# Changing an antibody Fv against an Aerococcus ABM domain protein

The surface this antibody Fv covers runs from a patch of β-strands, across a helix, to a loop rich in charged residues. It belongs to an ABM domain-containing protein from Aerococcus. Every structure and every shift in binding described here is computed, not measured.

Target: MFVILQKITTEAEHTEDVIKKLGDREIITEQDGFVDMSVLKGEEQEDGKDVIFVIGRWENKDAWAAWEASDKRDQPNDPDKAEIVSMTAGKFDSQVILESK

Starting Fv: VH: EVQLVESGGGLVQPGGSLRLSCAASGFNFELYKINWVRQAPGKGLEWVGFIRDAEDFYTTEYSTSVKGRFTISRDNSKNTLYLQMNSLRAEDTAVYYCARVLFFGTLDFWGQGTLVTVSS VL: DIQMTQSPSSLSASVGDRVTITCRASSSIDSLHWYQQKPGKAPKLLIYDTSTLQSGVPSRFSGSGSGTDYTLTISSLQPEDFATYYCQQFDPYTYTFGQGTKLEIK

Structure prediction before any mutation:
């Protein structure tokens, strides 16, 4: 499984709108090899700002690369960049090491 | 107010090097993809290359005319985009613009440009 | 790479005229953008995604097209519309401009 992890920092008044707009990006669900996307809202603030994590799961790196190359990026319904304080991202290979029955 | 201001242009000899800067203000720089576009005197617009945003890991793409000679970088702490130009040729003579990406690969805001002249 | 060819390369027109500029792609594209550039100035975004006017652009400008053939129309030419117009497309790794159309006063 290939994973994209984003850390997004927002002012508290914008956090729920950012989360909503992340969920409005339905075009990504049409991509071959897209598995799912989850939002983690932090329970604590950093420097007075909310922190959220976005976990995007892809079947493999090639599936993500096809999406990265797509002209379907940068949509009008993406989160408003003025509502985001900062963003960082990472690429990960993931393995299931413990699994419930 | 959104601003993009290019600087570092000048006269340089063929085979020389030059570094251009694009200072950004009035928007959250790290969240935008930014292009370099050039225009030779009396000619049309020519795409040079671009650098992606934080979401896309700041990767770069270049036109075939400059690939291997030019390098785009950004310093997000200074809100500044750079174009390192090496092995300059007479055909690189142009006004160089930086331009911000909005939707669908559109360039919604442009700087006023900086002139590079490559001449003996 | 996709090539963008504009027609005509230049034209002369009078205030009040209807003007049409075309842009042809070498292969099918999904959308096309238009820019206006006046002498000594940076380009300005005019129309994006084929037909959507950028904020502040007068309604006399319109865009249309699909596939390989796209048009920019000015329904009633004004003195401030004399400029050079460029089309542009984005193919995931590259940006391509047309060669430009210079619109001059007759």
């Amino acid at each position: 499984m290939f994973v994209i992890l984003q850390k997004i920092t927002t002012e508290a008044e914008h956090t729920e709108d950012v989360i909503k707009k992340l969920g409005d990006r339905e075009i990504i669900t049409e991509q071959d090899g897209f598995v799912d996307m989850s939002v983690l809202k932090g329970e604590e603030q950093e420097d007075g700002k909310d922190v959220i994590f976005v976990i995007g799961r892809w079947e493999n790196k090639d599936a993500w690369a096809a999406w990265e190359a797509s002209d379907k990026r940068d949509q009008p319904n993406d989160p408003d960049k003025a509502e985001i304080v900062s963003m960082t991202a990472g690429k990960f290979d993931s393995q299931v090491i413990l699994e419930s029955k | 107010e959104v601003q993009l201001v290019e600087s570092g242009g000048g006269l340089v000899q063929p085979g020389g090097s030059l570094r251009l800067s694009c200072a950004a203000s009035g928007f959250n720089f790290e969240l935008y993809k930014i292009n370099w576009v050039r225009q030779a005197p009396g000619k049309g617009l020519e795409w040079v290359g671009f650098i992606r945003d934080a979401e896309d890991f700041y990767t770069t793409e270049y036109s075939t005319s400059v690939k291997g000679r030019f390098t785009i970088s950004r310093d997000n702490s200074k809100n500044t985009l750079y174009l390192q130009m090496n092995s300059l040729r007479a055909e690189d003579t142009a006004v160089y613009y930086c331009a911000r990406v909005l939707f669908f690969g559109t360039l919604d805001f442009w700087g006023q440009g900086t002139l590079v002249t490559v001449s003996s | 790479d996709i090539q963008m060819t504009q027609s005509p390369s230049s034209l002369s027109a009078s205030v009040g005229d209807r003007v049409t500029i075309t842009c042809r792609a070498s292969s099918s594209i999904d959308s096309l953008h238009w820019y206006q550039q006046k002498p000594g100035k940076a380009p300005k975004l005019l129309i994006y995604d084929t037909s959507t006017l950028q904020s502040g652009v007068p309604s006399r400008f319109s865009g249309s097209g699909s596939g390989t053939d796209y048009t920019l129309t000015i329904s009633s030419l004004q003195p401030e519309d004399f400029a050079t117009y460029y089309c542009q497309q984005f193919d995931p790794y590259t940006y391509t401009f047309g060669q430009g159309t210079k619109l001059e006063i007759k």

Numbering is sequential along each chain, rather than by an antibody scheme. Binder residues are marked VH or VL, and unmarked residues are the target's. Each mutant is built on the working design, the best so far, and compared with it.

## 1. CDR-L3

Under VL Y93->N, predicted affinity for the target goes up. The tyrosine rests against A69, in a helix. Asparagine keeps that contact and adds a backbone-to-backbone hydrogen bond, perhaps because a smaller side chain lets the loop settle closer. This mutant becomes the working design.

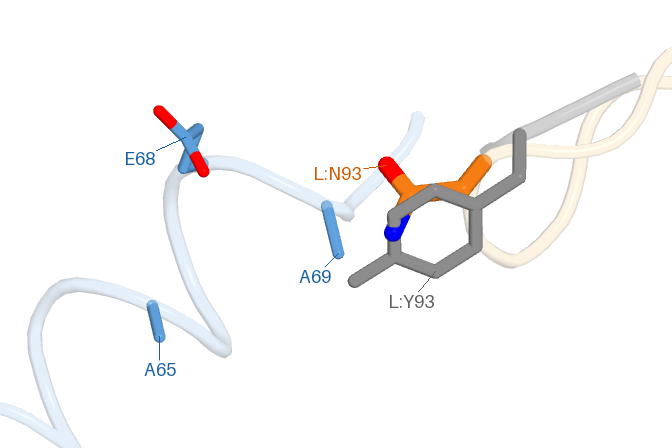
VL Y93->N beside target A65, E68 and A69, with the old side chain gray, the new one orange and the target's residues blue. In every panel, a dashed line is a polar contact in that particular model; the description keeps to bonds found in a majority of the models.

## 2. CDR-H2 and CDR-L3

For VH D56->T / VL F90->E, the prediction is strongly unfavorable. Threonine still touches E68 and R73 but cannot keep the aspartate's salt bridge to R73. At VL 90, glutamate gives up the ring's contacts with S70 and D71, possibly repelled by the latter. Neither change is kept.

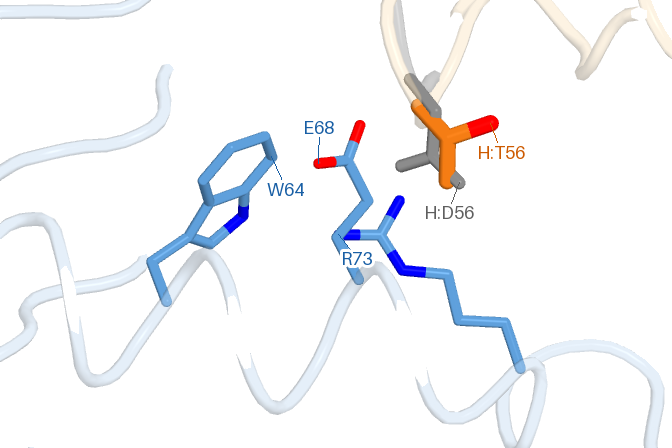
VH D56->T with target W64, E68 and R73.

## 3. CDR-H1 and CDR-L3

VH Y32->F / VH K33->R / VL F90->L seems, in the model, to hurt binding badly. VH F32 still lies against K81. VH R33, however, loses the lysine's salt bridge to D74 and sits near the positive R73, while VL L90 reaches D71 but no longer S70. The working design stands.

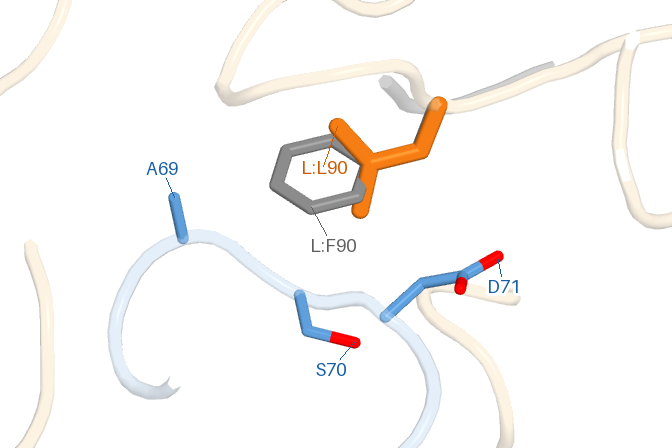
VL F90->L with target A69, S70 and D71.

## 4. CDR-H2 and CDR-L3

With VH F57->N / VL P92->E, computed affinity rises. VH 57 trades broad contact with I4, W64, A89, G90 and K91 for a hydrogen bond to the A89 backbone. VL 92, which only grazes A69 as proline, now forms a backbone hydrogen bond with it; unlike proline, glutamate has an amide hydrogen to offer. Both changes carry forward, their separate effects unknown.

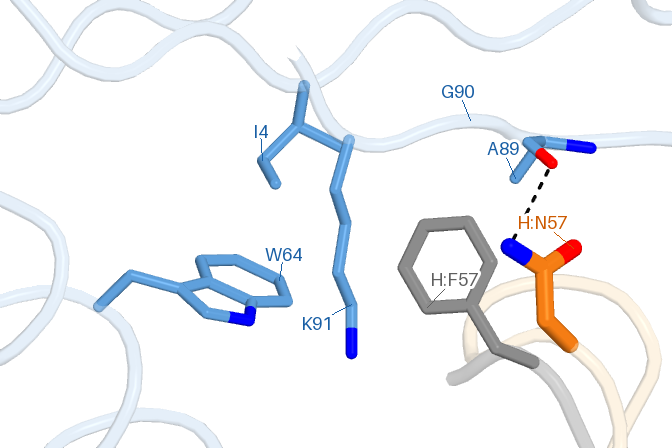
VH F57->N with target I4, W64, A89, G90 and K91.

## 5. CDR-H2, CDR-H3 and CDR-L3

VH R52->K / VH F103->Y / VL F90->Y is predicted to be favorable. VH K52 makes less contact with E68 than the arginine, and VH Y103 keeps Q75 and P76 but lets go of D74. VL Y90 stays against S70 and D71 and adds a hydrogen bond to the A69 backbone, while neighboring VL D91 gains one to the D71 backbone. These bonds may explain the gain, though no change is isolated. All three are kept.

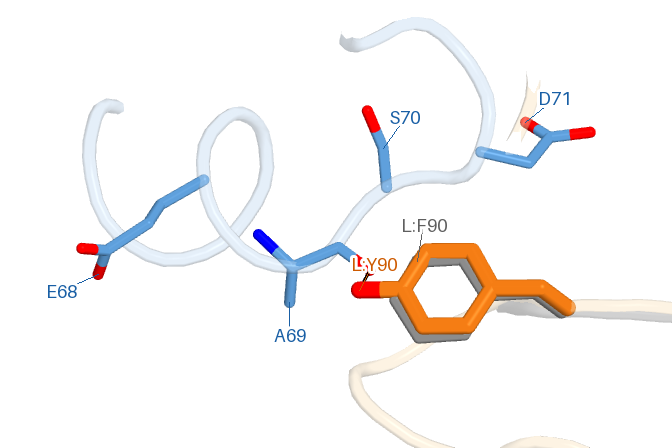
VL F90->Y with target E68, A69, S70 and D71.

## 6. CDR-H2 and CDR-H3

VH K52->E / VH L102->K appears to weaken modelled binding sharply. VH 52 now sets a negative charge beside E68, a likely source of repulsion, and VL D91 loses its hold on D71. VH 102 only brushes D74 with either side chain. The mutant is dropped.

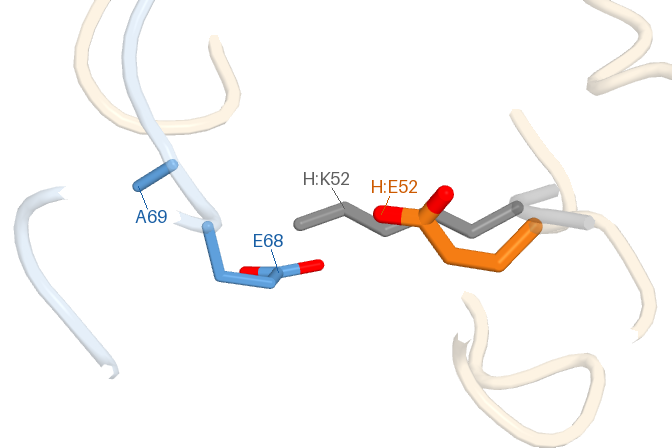
VH K52->E with target E68 and A69.

## 7. CDR-H2

Under VH K52->A, predicted affinity goes down. The lysine scarcely reaches E68 and A69, and alanine makes no lasting contact, so direct contacts explain little. Positive charge near the acidic E68 may help even at a distance. The lysine stays.

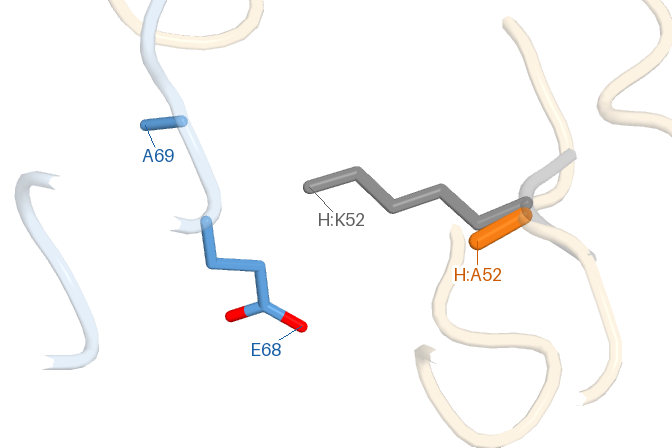
VH K52->A with target E68 and A69.

## 8. CDR-H1

The computed verdict on VH Y32->E is unfavorable. The tyrosine lies against K81, and glutamate forms a salt bridge with it instead. An exposed ion pair competes with water, and may be worth less than a ring covering the lysine's hydrocarbon stem. The tyrosine is retained.

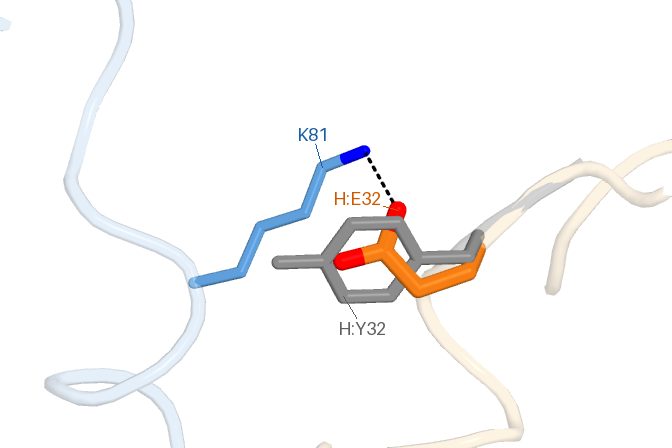
VH Y32->E with target K81.

## 9. CDR-H1, CDR-H2 and CDR-H3

VH E30->S / VH N57->F / VH L102->G seems to help predicted binding. VH S30 gives up the glutamate's contact with S86 and its hydrogen bond to the M87 backbone, and VH 102 remains marginal to D74. The restored VH F57 exchanges a hydrogen bond for its earlier seat among I4, W64, A89, G90 and K91, a largely nonpolar patch suited to a ring. VH K52 also gains a salt bridge to E68.

This becomes the working design. Both directions of the VH 57 swap appear in improved mutants, a reminder that a combined result cannot rate its individual changes.

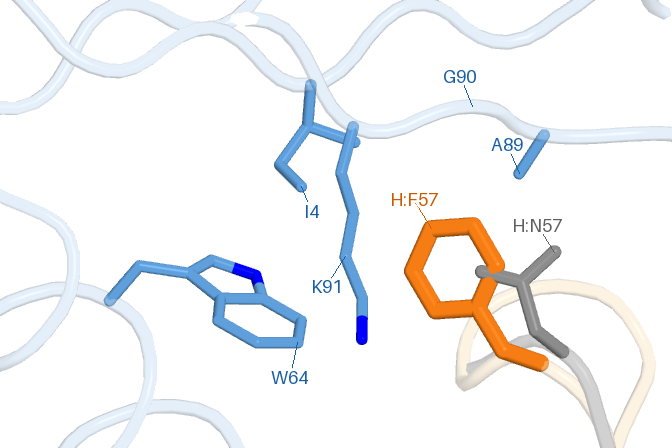
VH N57->F with target I4, W64, A89, G90 and K91.

## 10. CDR-H3 and CDR-L3

With VH Y103->W / VL Y90->H, modelled affinity falls. Tryptophan covers Q75 and P76 as tyrosine does. The shorter histidine keeps only D71, losing S70 and the hydrogen bond to A69. Elsewhere, VH E55 parts from Q6 and M87. Neither change is adopted.

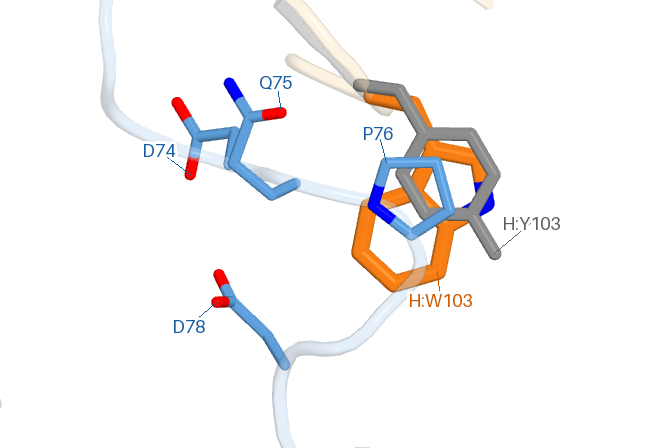
VH Y103->W with target D74, Q75, P76 and D78.

## 11. CDR-H2 and CDR-L3

VH A54->V / VL Y90->R / VL N93->W is computed to be highly unfavorable. Valine extends contact from M87 to T88. But VL R90 only skims the stretch from A69 to D71, and bulky VL W93 leans on E68 and A69. Both lose their hydrogen bonds to A69, and the salt bridges from VH K33 and VH K52 disappear. The working design is unchanged.

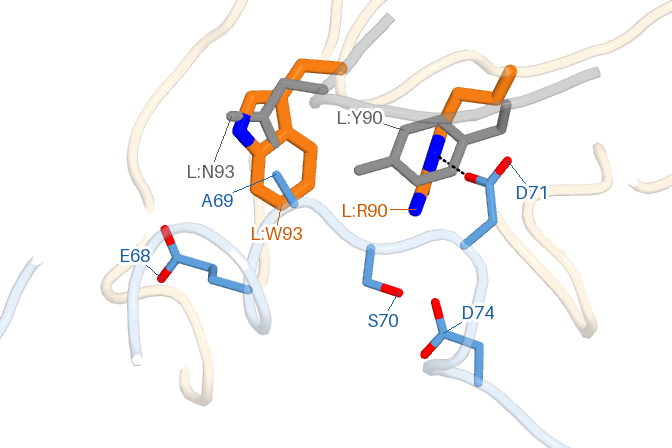
VL Y90->R / VL N93->W with target E68, A69, S70, D71 and D74.

## 12. CDR-H1, CDR-H2 and CDR-L1

In the model, VH N28->L / VH A54->W / VL D30->Y seems to harm binding greatly. Leucine cannot replace the asparagine's hydrogen bond to the I84 backbone. Tryptophan spreads from M87 onto Q6, T88 and A89, while VH E55 loses touch with M87. VL Y30 removes a negative charge near D71, but also the salt bridge to K72. The added bulk apparently fails to repay the lost polar bonds, and the mutant is discarded.

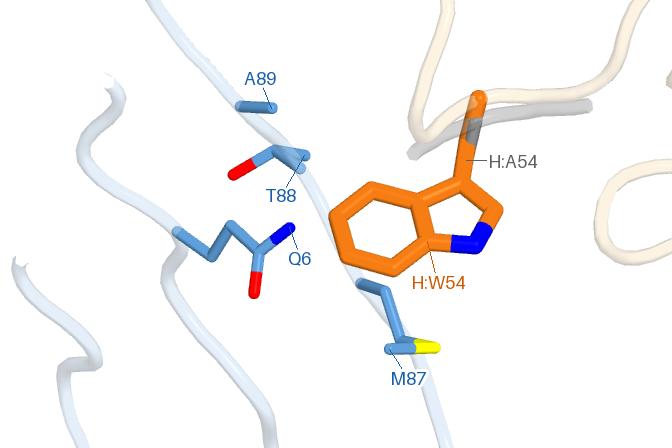
VH A54->W with target Q6, M87, T88 and A89.

## 13. CDR-H1 and CDR-H2

Under VH L31->R / VH D56->Y, predicted affinity drops steeply. The mutant cannot be placed reliably on the target, so its contacts are unknown. It removes a leucine nestled against K81 and I84 and the aspartate paired with R73, and either loss could matter. Neither change goes forward.

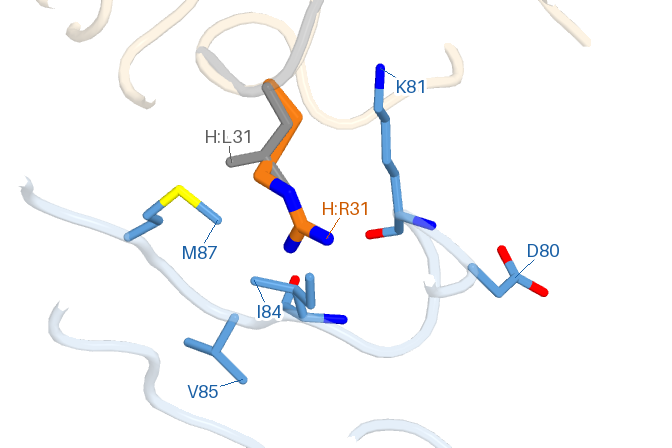
VH L31->R, laid onto the working design's pose, with target D80, K81, I84, V85 and M87.

## 14. CDR-H1 and CDR-H3

VH L31->Y / VH G102->R comes out unfavorable in the prediction. Tyrosine preserves the backbone hydrogen bond to K81 and adds one to M87, but leaves I84 for S86 and M87. Arginine, like glycine, hardly reaches D74. Losing the nonpolar contact with I84 may count, though the contacts give no clear explanation. The mutant is set aside.

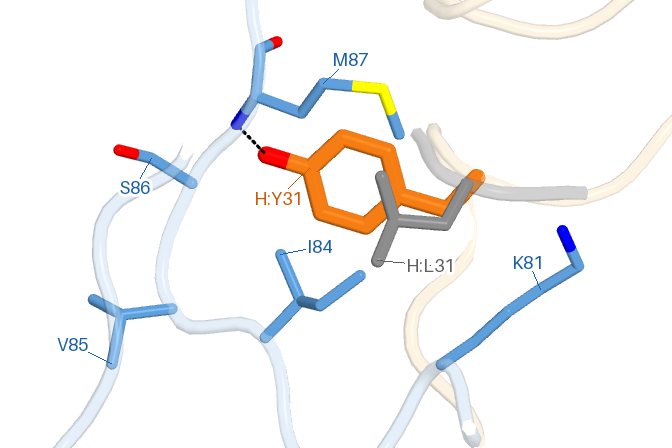
VH L31->Y with target K81, I84, V85, S86 and M87.

## 15. CDR-H1, CDR-H2 and CDR-L3

VH Y32->P / VH E55->Q / VL Y90->F seems to damage modelled binding severely. Proline loses K81, and the adjacent VH L31 loses its backbone bond there. Neutral glutamine keeps the hydrogen bond to Q6 but forfeits the salt bridges to R25 and R73. Without the hydroxyl, VL 90 no longer bonds to A69 and touches only D71. None of these changes is kept.

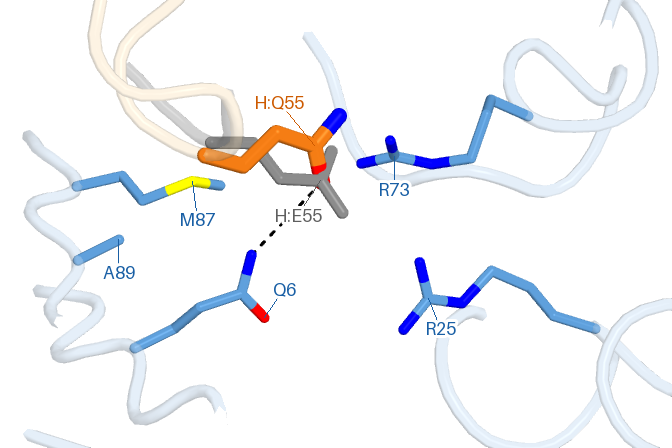
VH E55->Q with target Q6, R25, R73, M87 and A89.

## The resulting design

Mutant 9 is the best overall, predicted to bind far better than the start, with a confidently modelled interface. It carries VH E30->S / R52->K / L102->G / F103->Y and VL F90->Y / P92->E / Y93->N.

Final Fv: VH: EVQLVESGGGLVQPGGSLRLSCAASGFNFSLYKINWVRQAPGKGLEWVGFIKDAEDFYTTEYSTSVKGRFTISRDNSKNTLYLQMNSLRAEDTAVYYCARVGYFGTLDFWGQGTLVTVSS VL: DIQMTQSPSSLSASVGDRVTITCRASSSIDSLHWYQQKPGKAPKLLIYDTSTLQSGVPSRFSGSGSGTDYTLTISSLQPEDFATYYCQQYDENTYTFGQGTKLEIK

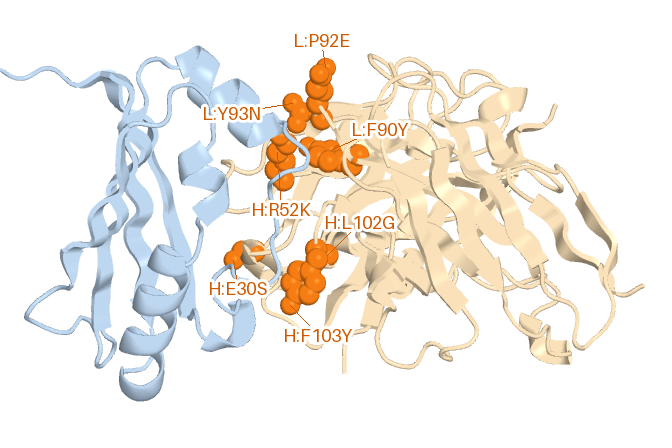
The final complex, with the target pale blue, the binder pale orange and side chains that differ from the start as orange spheres.

## What this target wants

The predictions favor a CDR-L3 that hydrogen-bonds to the target's backbone at A69 and D71, with tyrosine at VL 90 and a compact asparagine at VL 93. They favor matched charges: VH K33 facing D74, VH K52 facing E68, VH E55 facing R25 and R73, VH D56 facing R73, and VL D30 facing K72. The preferred design also places VH L31 and VH Y32 against K81, VH F57 on the patch around I4 and W64, and rings at VH 103 and VH 104 over Q75 and P76.

The predictions argue against removing the positive charge at VH 52 or trading the VH 32 ring for an acid. With less certainty, since these changes come in combination, they disfavor neutralizing VH 55 or VH 56, replacing VL Y90, and adding bulk at VH 31, VH 54 or VL 93.